Reading an interface on the TfoX N-terminal domain, one trial at a time

The target is a bacterial protein annotated as a TfoX N-terminal domain-containing protein, and the sequence used may be only one domain of it.

Target sequence: MAEPYLERLVTMVGGARPKTSRGVRLQCRHFFSGAALYANGTICASLTPVGFAVKLSQESRAALLRDGRGKPLRYFEGGPIKKEYVLLSAAVLAEPAAVRAFLRESIRYATSGRQTRPTRR

The binder is a minibinder of 87 residues, and this is the sequence it started from.

Starting binder: DKDEELFLKAFKKYSKEFEELFKEARKYKKDEAKDFLKILEENKKVFLDYYKYAKKKKVYGAEKFEKIMKTLMKEMKEKLKEIEKKN

Modelled complex:
């Protein structure tokens, strides 16, 4: 059920291995009906029956929605739109270089100071 | 219902997997424990979304999953407090 997605996501992440990940703890784990990638515990991306989705900046998501490479994400029929994500087209998922680029961008976004609110102290 | 059956199987599988991961989590250092707490929170949220928005398709195991997740999150928060006291 969820195992094919986890195995696929691990392979996608391995093929997309960003060299910029020093000190970033990457984990792929089961998530809902599929699998998700976490960077320092923050979810970056998911691969589920609805497809491949990534968290990106609003500017990046808007561009993908405009050019048709992205759609709003719902994990199930009747569920809420997950506004921080964009669901990437199957054509994107079929291109390893595109997958690598989006995973790198998502990891950078998840570990950037823009997204992370200080919970220090 | 077919959706309810699939969802119940997912709840049972994930509940078991998270209990097993908690045993490993007992050895986590501070950063790993913080990461795991975020991961638990994210998983709890998506299952609660399903429970909330698909109430006509309520699945028996959803309540059990929520209780397990709350328990694991509470135990991880307590572990983090203990780790921080020793530092």

The site on the target mixes greasy and charged surface. Phe31, Phe32, Tyr38, Ile43, Tyr75 and Phe76 offer aromatic and nonpolar patches, while Arg25, Arg29, Lys82 and Arg114 supply positive charge around them. The binder met this surface with its first two helices and the loop between them. Both the structures and the verdicts on whether a change raised, lowered or preserved binding came from computation, not from measurement.

Trial 1 made four swaps in the starting binder: leucine 6 to tyrosine, phenylalanine 7 to proline, tyrosine 50 to glutamine and tyrosine 53 to arginine. Seemingly, the variant's predicted affinity for the target was much lower than that of the running best, so the start was kept. Before, Tyr50 lay against the target's Phe32 and Phe76, and Tyr53 against Phe76 and Pro80. Afterwards the model could not place the binder with any confidence. Losing two aromatic rings from an aromatic patch may have contributed, as may proline, which tends to disrupt helices.

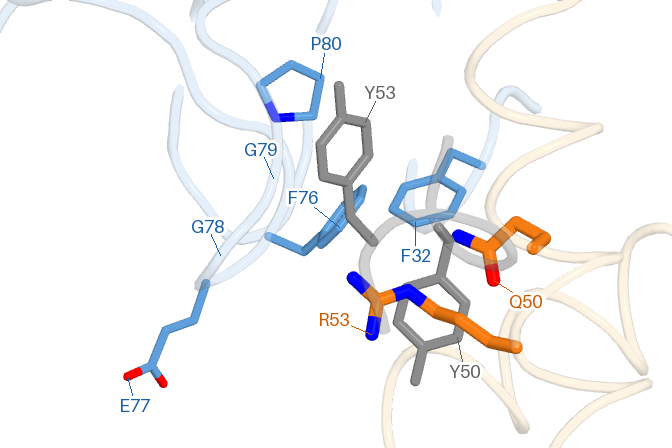
Tyrosine 50 to glutamine and tyrosine 53 to arginine, laid onto the earlier pose near the target's Phe32, Phe76 and Pro80, with old side chains gray, new ones orange and target residues blue. The close-ups each come from a single predicted structure, whose polar contacts are dashed; a bond that most other predictions lack is treated as absent in the text.

Trial 2 made two swaps in helix 2: glutamate 42 to aspartate and tyrosine 50 to phenylalanine. With both introduced, binding was predicted to weaken, and neither was kept. Glu42 had rested on the target's Tyr38 and Ile43; the shorter Asp42 made only faint contact there. Phe50 kept its predecessor's contacts with Phe32 and Phe76. The reduced reach at 42 is a plausible cause, though the trial did not separate the two swaps.

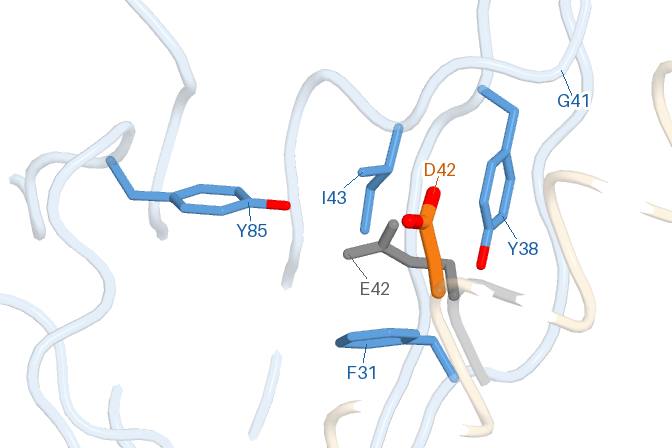
Glutamate 42 to aspartate, beside the target's Phe31, Tyr38 and Ile43.

Trial 3 combined tyrosine 14 to serine, in helix 1, with glutamate 42 to valine. Within the binder, this pair was predicted to increase affinity for the target by a large margin, and both swaps were carried forward. Tyr14 had covered the target's His30, Phe31 and Phe32 and hydrogen-bonded to the backbone of Phe32; Ser14 kept just a hydrogen bond to His30. Val42 packed on Phe31, Tyr38 and Ile43. An uncharged, nonpolar side chain probably suits those neighbors better than glutamate did, but the share owed to Ser14 is unknown.

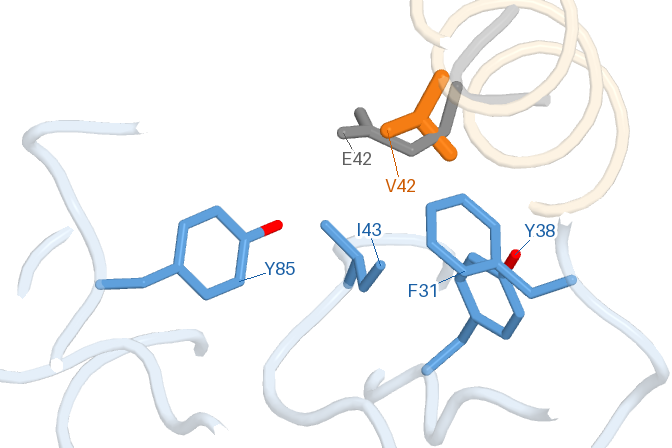
Glutamate 42 to valine, beside the target's Phe31, Tyr38 and Ile43.

Trial 4 brought leucine 6 to isoleucine, glutamate 17 to glutamine, phenylalanine 36 to leucine and tyrosine 53 to glutamate. With these swaps on the binder, affinity was predicted to decrease relative to the running best, which stayed unchanged. Gln17 actually gained contact with the target's Arg29 and a hydrogen bond to the backbone of His30. Positions 6 and 36 were marginal before and after. Glu53, however, kept Phe76 and Gly78 but lost Gly79 and Pro80. Trading an aromatic ring for a charge there is the likeliest weakness, though not an isolated one.

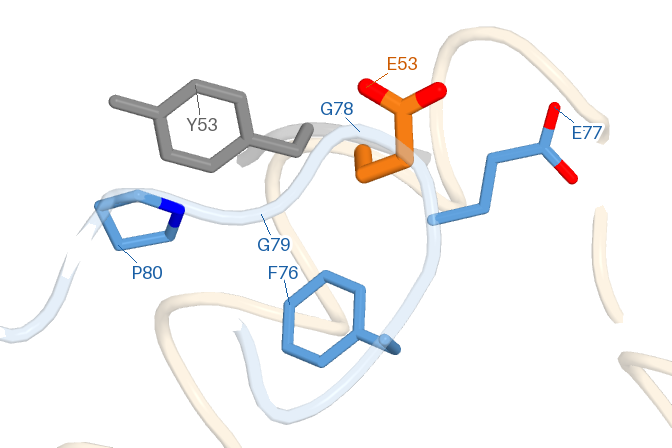
Tyrosine 53 to glutamate, near the target's Phe76, Gly78, Gly79 and Pro80.

Trial 5 paired valine 42 to glutamate with glutamate 75 to aspartate, in helix 3. The double substitution was predicted to reduce affinity for the target greatly, and the running best held. Glu42 kept Ile43 but lost Phe31 and Tyr38, while residue 75 touched nothing on the target in either form. The likely reason is charge returning to a nonpolar pocket. A new salt bridge from the binder's Glu24 to the target's Arg29 did not make up for it.

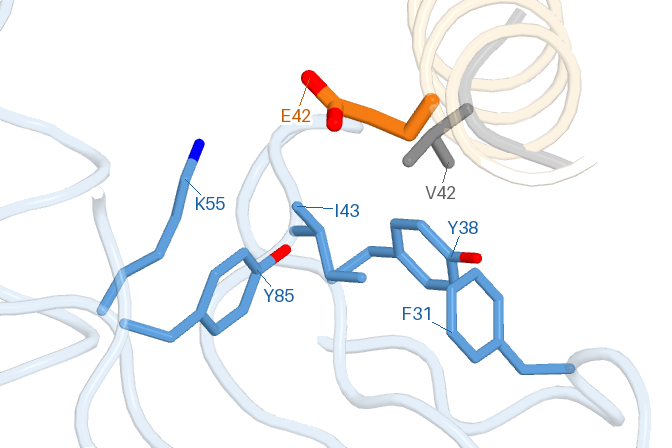
Valine 42 to glutamate, beside the target's Phe31, Tyr38 and Ile43.

Trial 6 made four swaps: lysine 45 to glutamate, lysine 57 to asparagine, glutamate 75 to aspartate and lysine 79 to leucine. Seemingly, the variant's predicted affinity was higher than that of the running best, and all four were carried forward. Lys45 had sat near the target's Lys82, positive beside positive; Glu45 formed a salt bridge with it. The other three positions had no steady contact with the target. Elsewhere, Glu17 gained a salt bridge with Arg29, while Asp31 lost one with Arg25. The charge reversal at 45 is the most direct explanation, but the swaps were not tested singly.

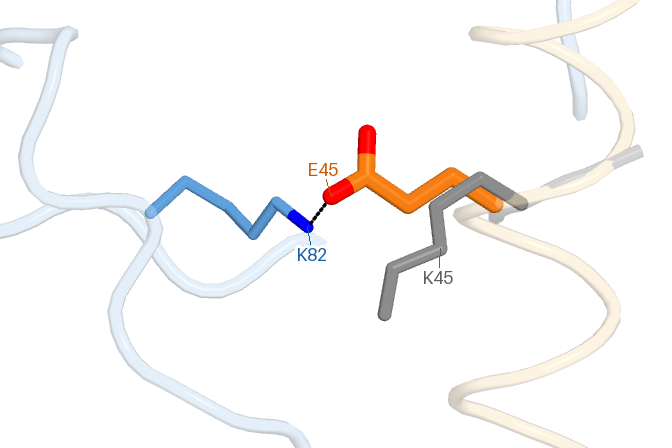
Lysine 45 to glutamate, beside the target's Lys82.

Trial 7 introduced leucine 21 to phenylalanine and valine 46 to leucine. With both in the binder, binding was predicted to weaken sharply, and they were dropped. Leu46 kept valine's contacts with the target's Phe31, Phe32 and Tyr75 and even added Phe76. Phe21, though, lost Leu21's hold on Arg29, and contacts from Lys13, Ser14 and Glu24 disappeared too. The larger side chains may have shifted the fit, but the contacts do not say which one mattered.

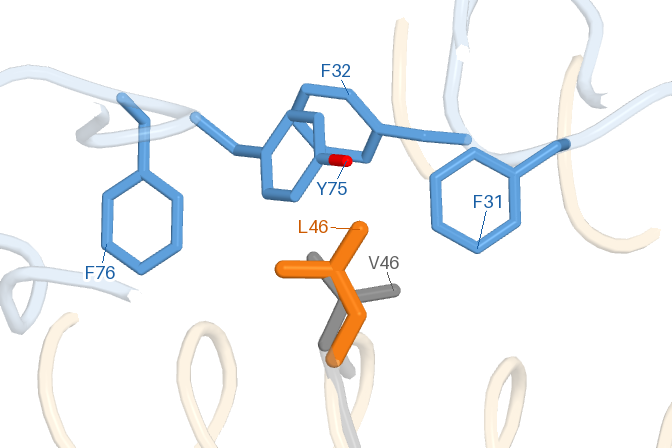
Valine 46 to leucine, among the target's Phe31, Phe32, Tyr75 and Phe76.

Trial 8 changed neighbors in helix 2: lysine 38 to histidine and isoleucine 39 to aspartate. Within the binder, the pair was predicted to decrease affinity for the target by a wide margin, so neither stayed. Lys38 had hydrogen-bonded to the backbone of the target's Asn40 and lain on Gly41; Ile39 had packed on Arg29, Tyr38 and Gly41. The new model gave no trustworthy placement. Exchanging nonpolar isoleucine for charged aspartate beside Tyr38 is a reasonable suspect.

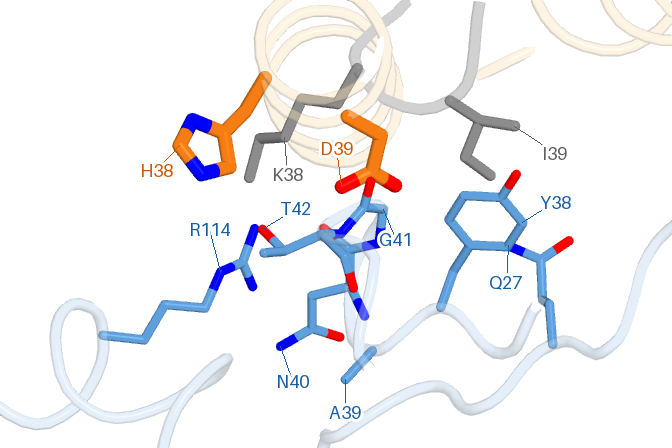
Lysine 38 to histidine and isoleucine 39 to aspartate, laid onto the earlier pose near the target's Tyr38, Asn40 and Gly41.

Trial 9 made four swaps: glutamate 20 to alanine, leucine 21 to phenylalanine, phenylalanine 36 to threonine and lysine 38 to glutamate. With them on the binder, affinity was predicted to fall far below the running best, which was retained. Glu38 still lay on the target's Gly41 and hydrogen-bonded to Thr42, but the bond to the backbone of Asn40 was gone. Phe21 kept its contact with Arg29 this time, while Ala20 and Thr36 touched nothing steadily. No single swap can be blamed.

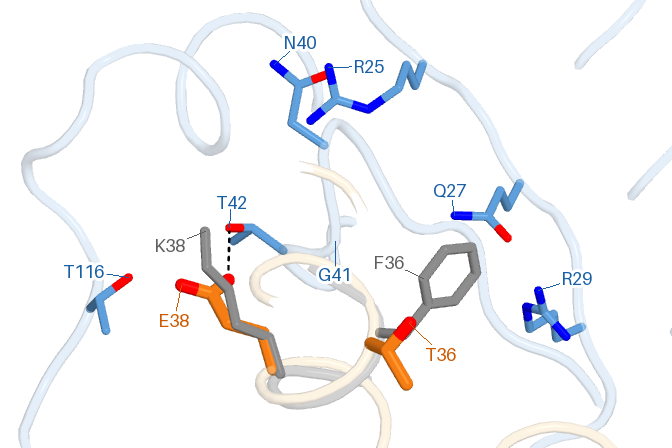
Lysine 38 to glutamate and phenylalanine 36 to threonine, near the target's Arg29, Asn40, Gly41 and Thr42.

Trial 10 put together aspartate 35 to tyrosine and isoleucine 39 to alanine. The double substitution was predicted to reduce affinity for the target, and it was not kept. Tyr35 still packed on the target's Asn40 and Gly41 but, being uncharged, lost the salt bridge with Arg114. Ala39 held on to Tyr38 alone, giving up Arg29 and Gly41. Lost charge pairing and a smaller nonpolar side chain both fit the result.

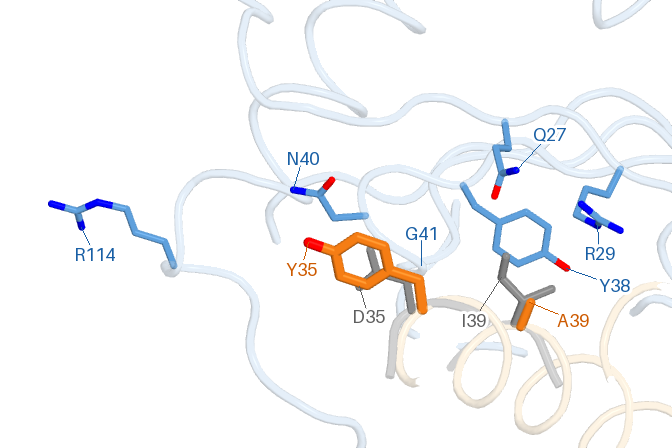
Aspartate 35 to tyrosine and isoleucine 39 to alanine, near the target's Tyr38, Asn40, Gly41 and Arg114.

Trial 11 made four swaps: lysine 13 to glycine, glutamate 24 to tryptophan, aspartate 35 to leucine and isoleucine 39 to tryptophan. Seemingly, the variant's predicted affinity was far lower than the running best's, and nothing was carried over. The old side chains had touched the target's Ala2 and His30 (Lys13), paired with Arg29 (Glu24) and Arg114 (Asp35), and packed around Tyr38 (Ile39). No reliable pose emerged for the new ones. Removing two negative charges that faced arginines probably hurt.

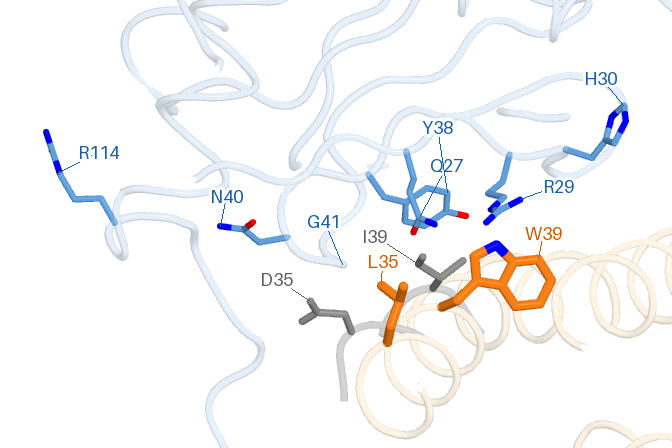
Isoleucine 39 to tryptophan and aspartate 35 to leucine, near the target's Arg29, Tyr38, Gly41 and Arg114.

Trial 12 swapped two acids in helix 1: glutamate 20 to aspartate and glutamate 24 to glutamine. With both introduced, binding was predicted to stay about the same, and the running best was left as it was. Glu24 had formed a salt bridge with the target's Arg29, which Gln24 did not touch. Asp20 formed one with that same arginine instead. One charge pair seems to have stood in for the other.

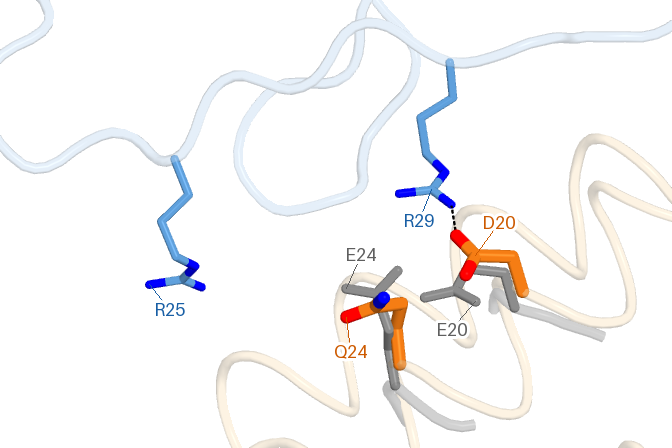
Glutamate 20 to aspartate and glutamate 24 to glutamine, near the target's Arg25 and Arg29.

Trial 13 made four swaps: lysine 13 to arginine, leucine 21 to valine, tyrosine 28 to isoleucine and aspartate 49 to asparagine. Within the binder, they were predicted to decrease affinity for the target, and none was adopted. Arg13 kept the target's His30 but lost Ala2, and Val21 let go of Arg29. Asn49 stayed on Phe76 and Pro80, with a hydrogen bond to Lys82 where a salt bridge had been. Losing that negative charge may be part of the cost.

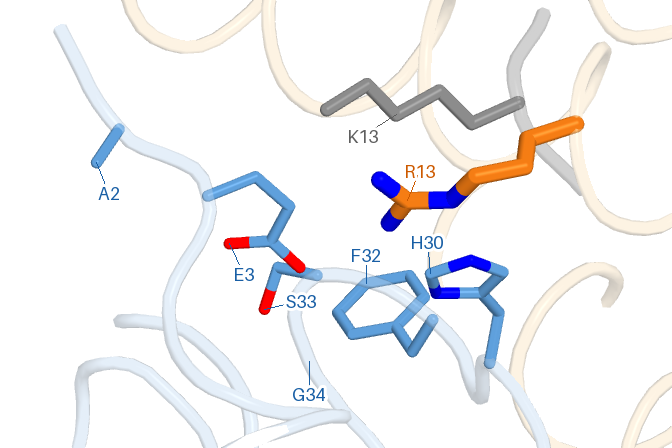
Lysine 13 to arginine, near the target's Ala2, His30 and Phe32.

Trial 14 combined leucine 21 to glutamine, lysine 38 to serine, aspartate 49 to phenylalanine and tyrosine 53 to leucine. With these on the binder, affinity was predicted to drop far below the running best, which remained in place. Ser38 kept the target's Gly41 but not the hydrogen bond to the backbone of Asn40. Phe49 kept Pro80 but lost Phe76 and the salt bridge with Lys82, and Leu53 kept only Phe76. Several modest losses, including a useful charge, probably added up.

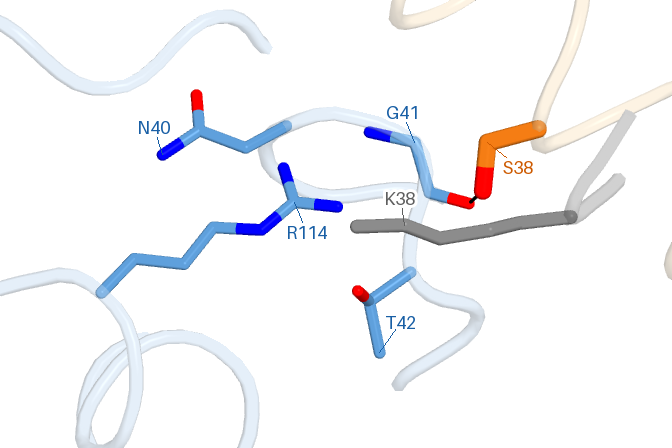
Lysine 38 to serine, near the target's Asn40, Gly41 and Arg114.

Trial 15 exchanged one nonpolar side chain for another at two places: leucine 21 to isoleucine and phenylalanine 36 to leucine. The double substitution was predicted to be neutral with respect to affinity for the target, so the running best did not change. Ile21 packed on the target's Arg29 just as Leu21 had, and residue 36 made only slight contact either way. Similar size and polarity at 21 would explain the tie.

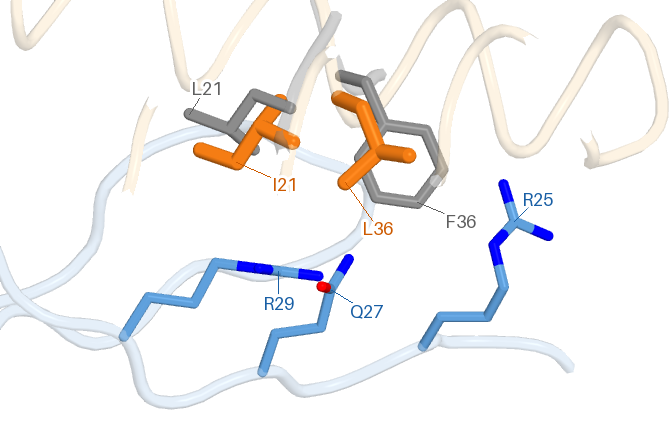
Phenylalanine 36 to leucine and leucine 21 to isoleucine, near the target's Gln27 and Arg29.

Trial 16 joined leucine 21 to phenylalanine with aspartate 35 to glutamate. Seemingly, the variant's predicted affinity was much lower than that of the running best, and both swaps were set aside. Glu35 still packed on the target's Asn40 and Gly41, but its salt bridge moved from Arg114 to Arg25. Phe21 lost Arg29, and Glu24 lost its salt bridge there. Keeping the charge at 35 was not enough, and the contacts do not fully explain so large a drop.

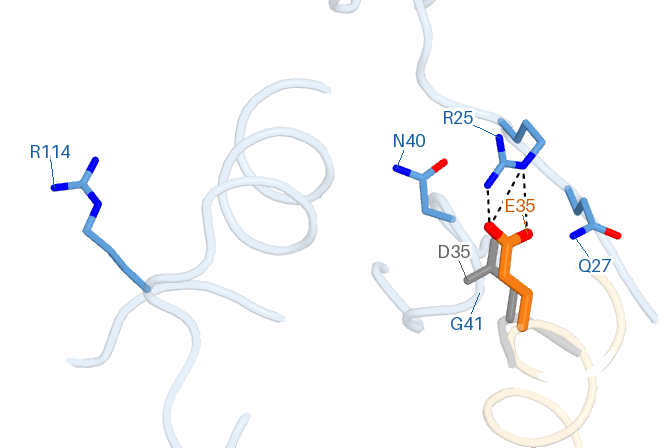
Aspartate 35 to glutamate, near the target's Arg25, Asn40, Gly41 and Arg114.

Trial 17 made two swaps: lysine 13 to methionine and asparagine 43 to alanine. With both introduced, binding was predicted to weaken greatly, and the running best stood. Met13 moved onto the target's Phe32, leaving Ala2 and His30. Asn43 had packed on Phe31 and hydrogen-bonded to Tyr38; Ala43 did neither, as its small nonpolar side chain cannot form that bond. This loss is a likely contributor.

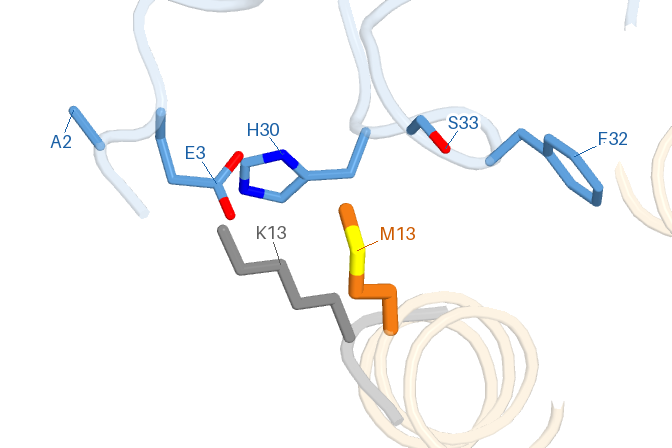
Lysine 13 to methionine, near the target's Ala2, His30 and Phe32.

Trial 18 made four swaps in helix 2: isoleucine 39 to glutamate, glutamate 45 to phenylalanine, phenylalanine 47 to arginine and tyrosine 53 to phenylalanine. Within the binder, they were predicted to decrease affinity for the target severely, and none was kept. Ile39 had packed around the target's Tyr38, Glu45 had paired with Lys82, Phe47 had lain on Phe32, and Tyr53 on Phe76 and Gly78. The variant had no dependable pose. Placing charges at two nonpolar contacts while removing one salt bridge is a plausible cause.

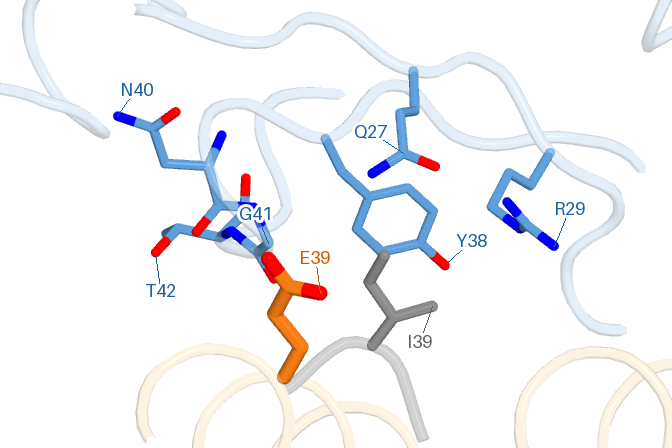
Isoleucine 39 to glutamate, laid onto the earlier pose near the target's Arg29, Tyr38 and Gly41.

The overall best was therefore the design from trial 6, which carried the swaps of trials 3 and 6 and was predicted to bind far better than the start.

Final binder: DKDEELFLKAFKKSSKEFEELFKEARKYKKDEAKDFLKILEVNKEVFLDYYKYAKKNKVYGAEKFEKIMKTLMKDMKELLKEIEKKN

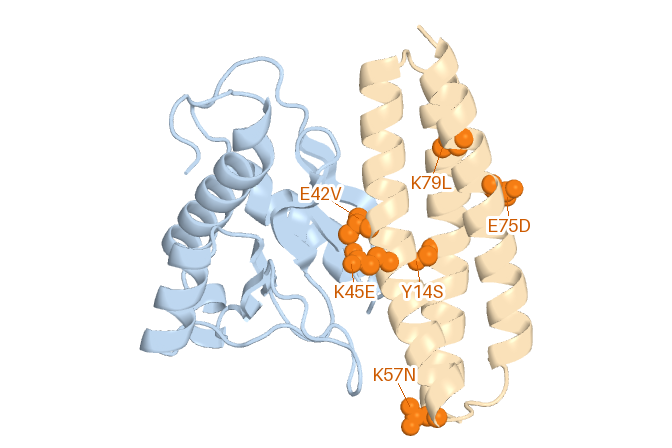
The whole final complex, with the target pale blue, the binder pale orange and the side chains that differ from the start shown as orange spheres.

What does this target want from a binder? The predictions favor a nonpolar center on helix 2. Valine at 42 fits against the target's Phe31, Tyr38 and Ile43, where both acids fared worse. Isoleucine at 39 was never bettered by a charged, smaller or bulkier side chain, though always in mixed trials. Val46 and Phe47 cover the target's Phe31 and Phe32, and tyrosines at 50 and 53 suit the Phe76 patch.

Around that center, the predictions favor negative charge facing the target's positive residues: Asp35 toward Arg114, Glu45 and Asp49 toward Lys82, and an acid from helix 1 toward Arg29, where position 20 or 24 seemed able to serve. Lys38 and Asn43 appear to earn their places through hydrogen bonds to Asn40's backbone and to Tyr38. Position 21 tolerated isoleucine, but phenylalanine appeared there only in variants that lost badly, always with other swaps.

The things to avoid, then, are charge in the pocket around 42, a positive side chain facing Lys82, and the loss of several anchoring contacts at once. Because most swaps came in groups, these are leanings to test one at a time, not settled rules.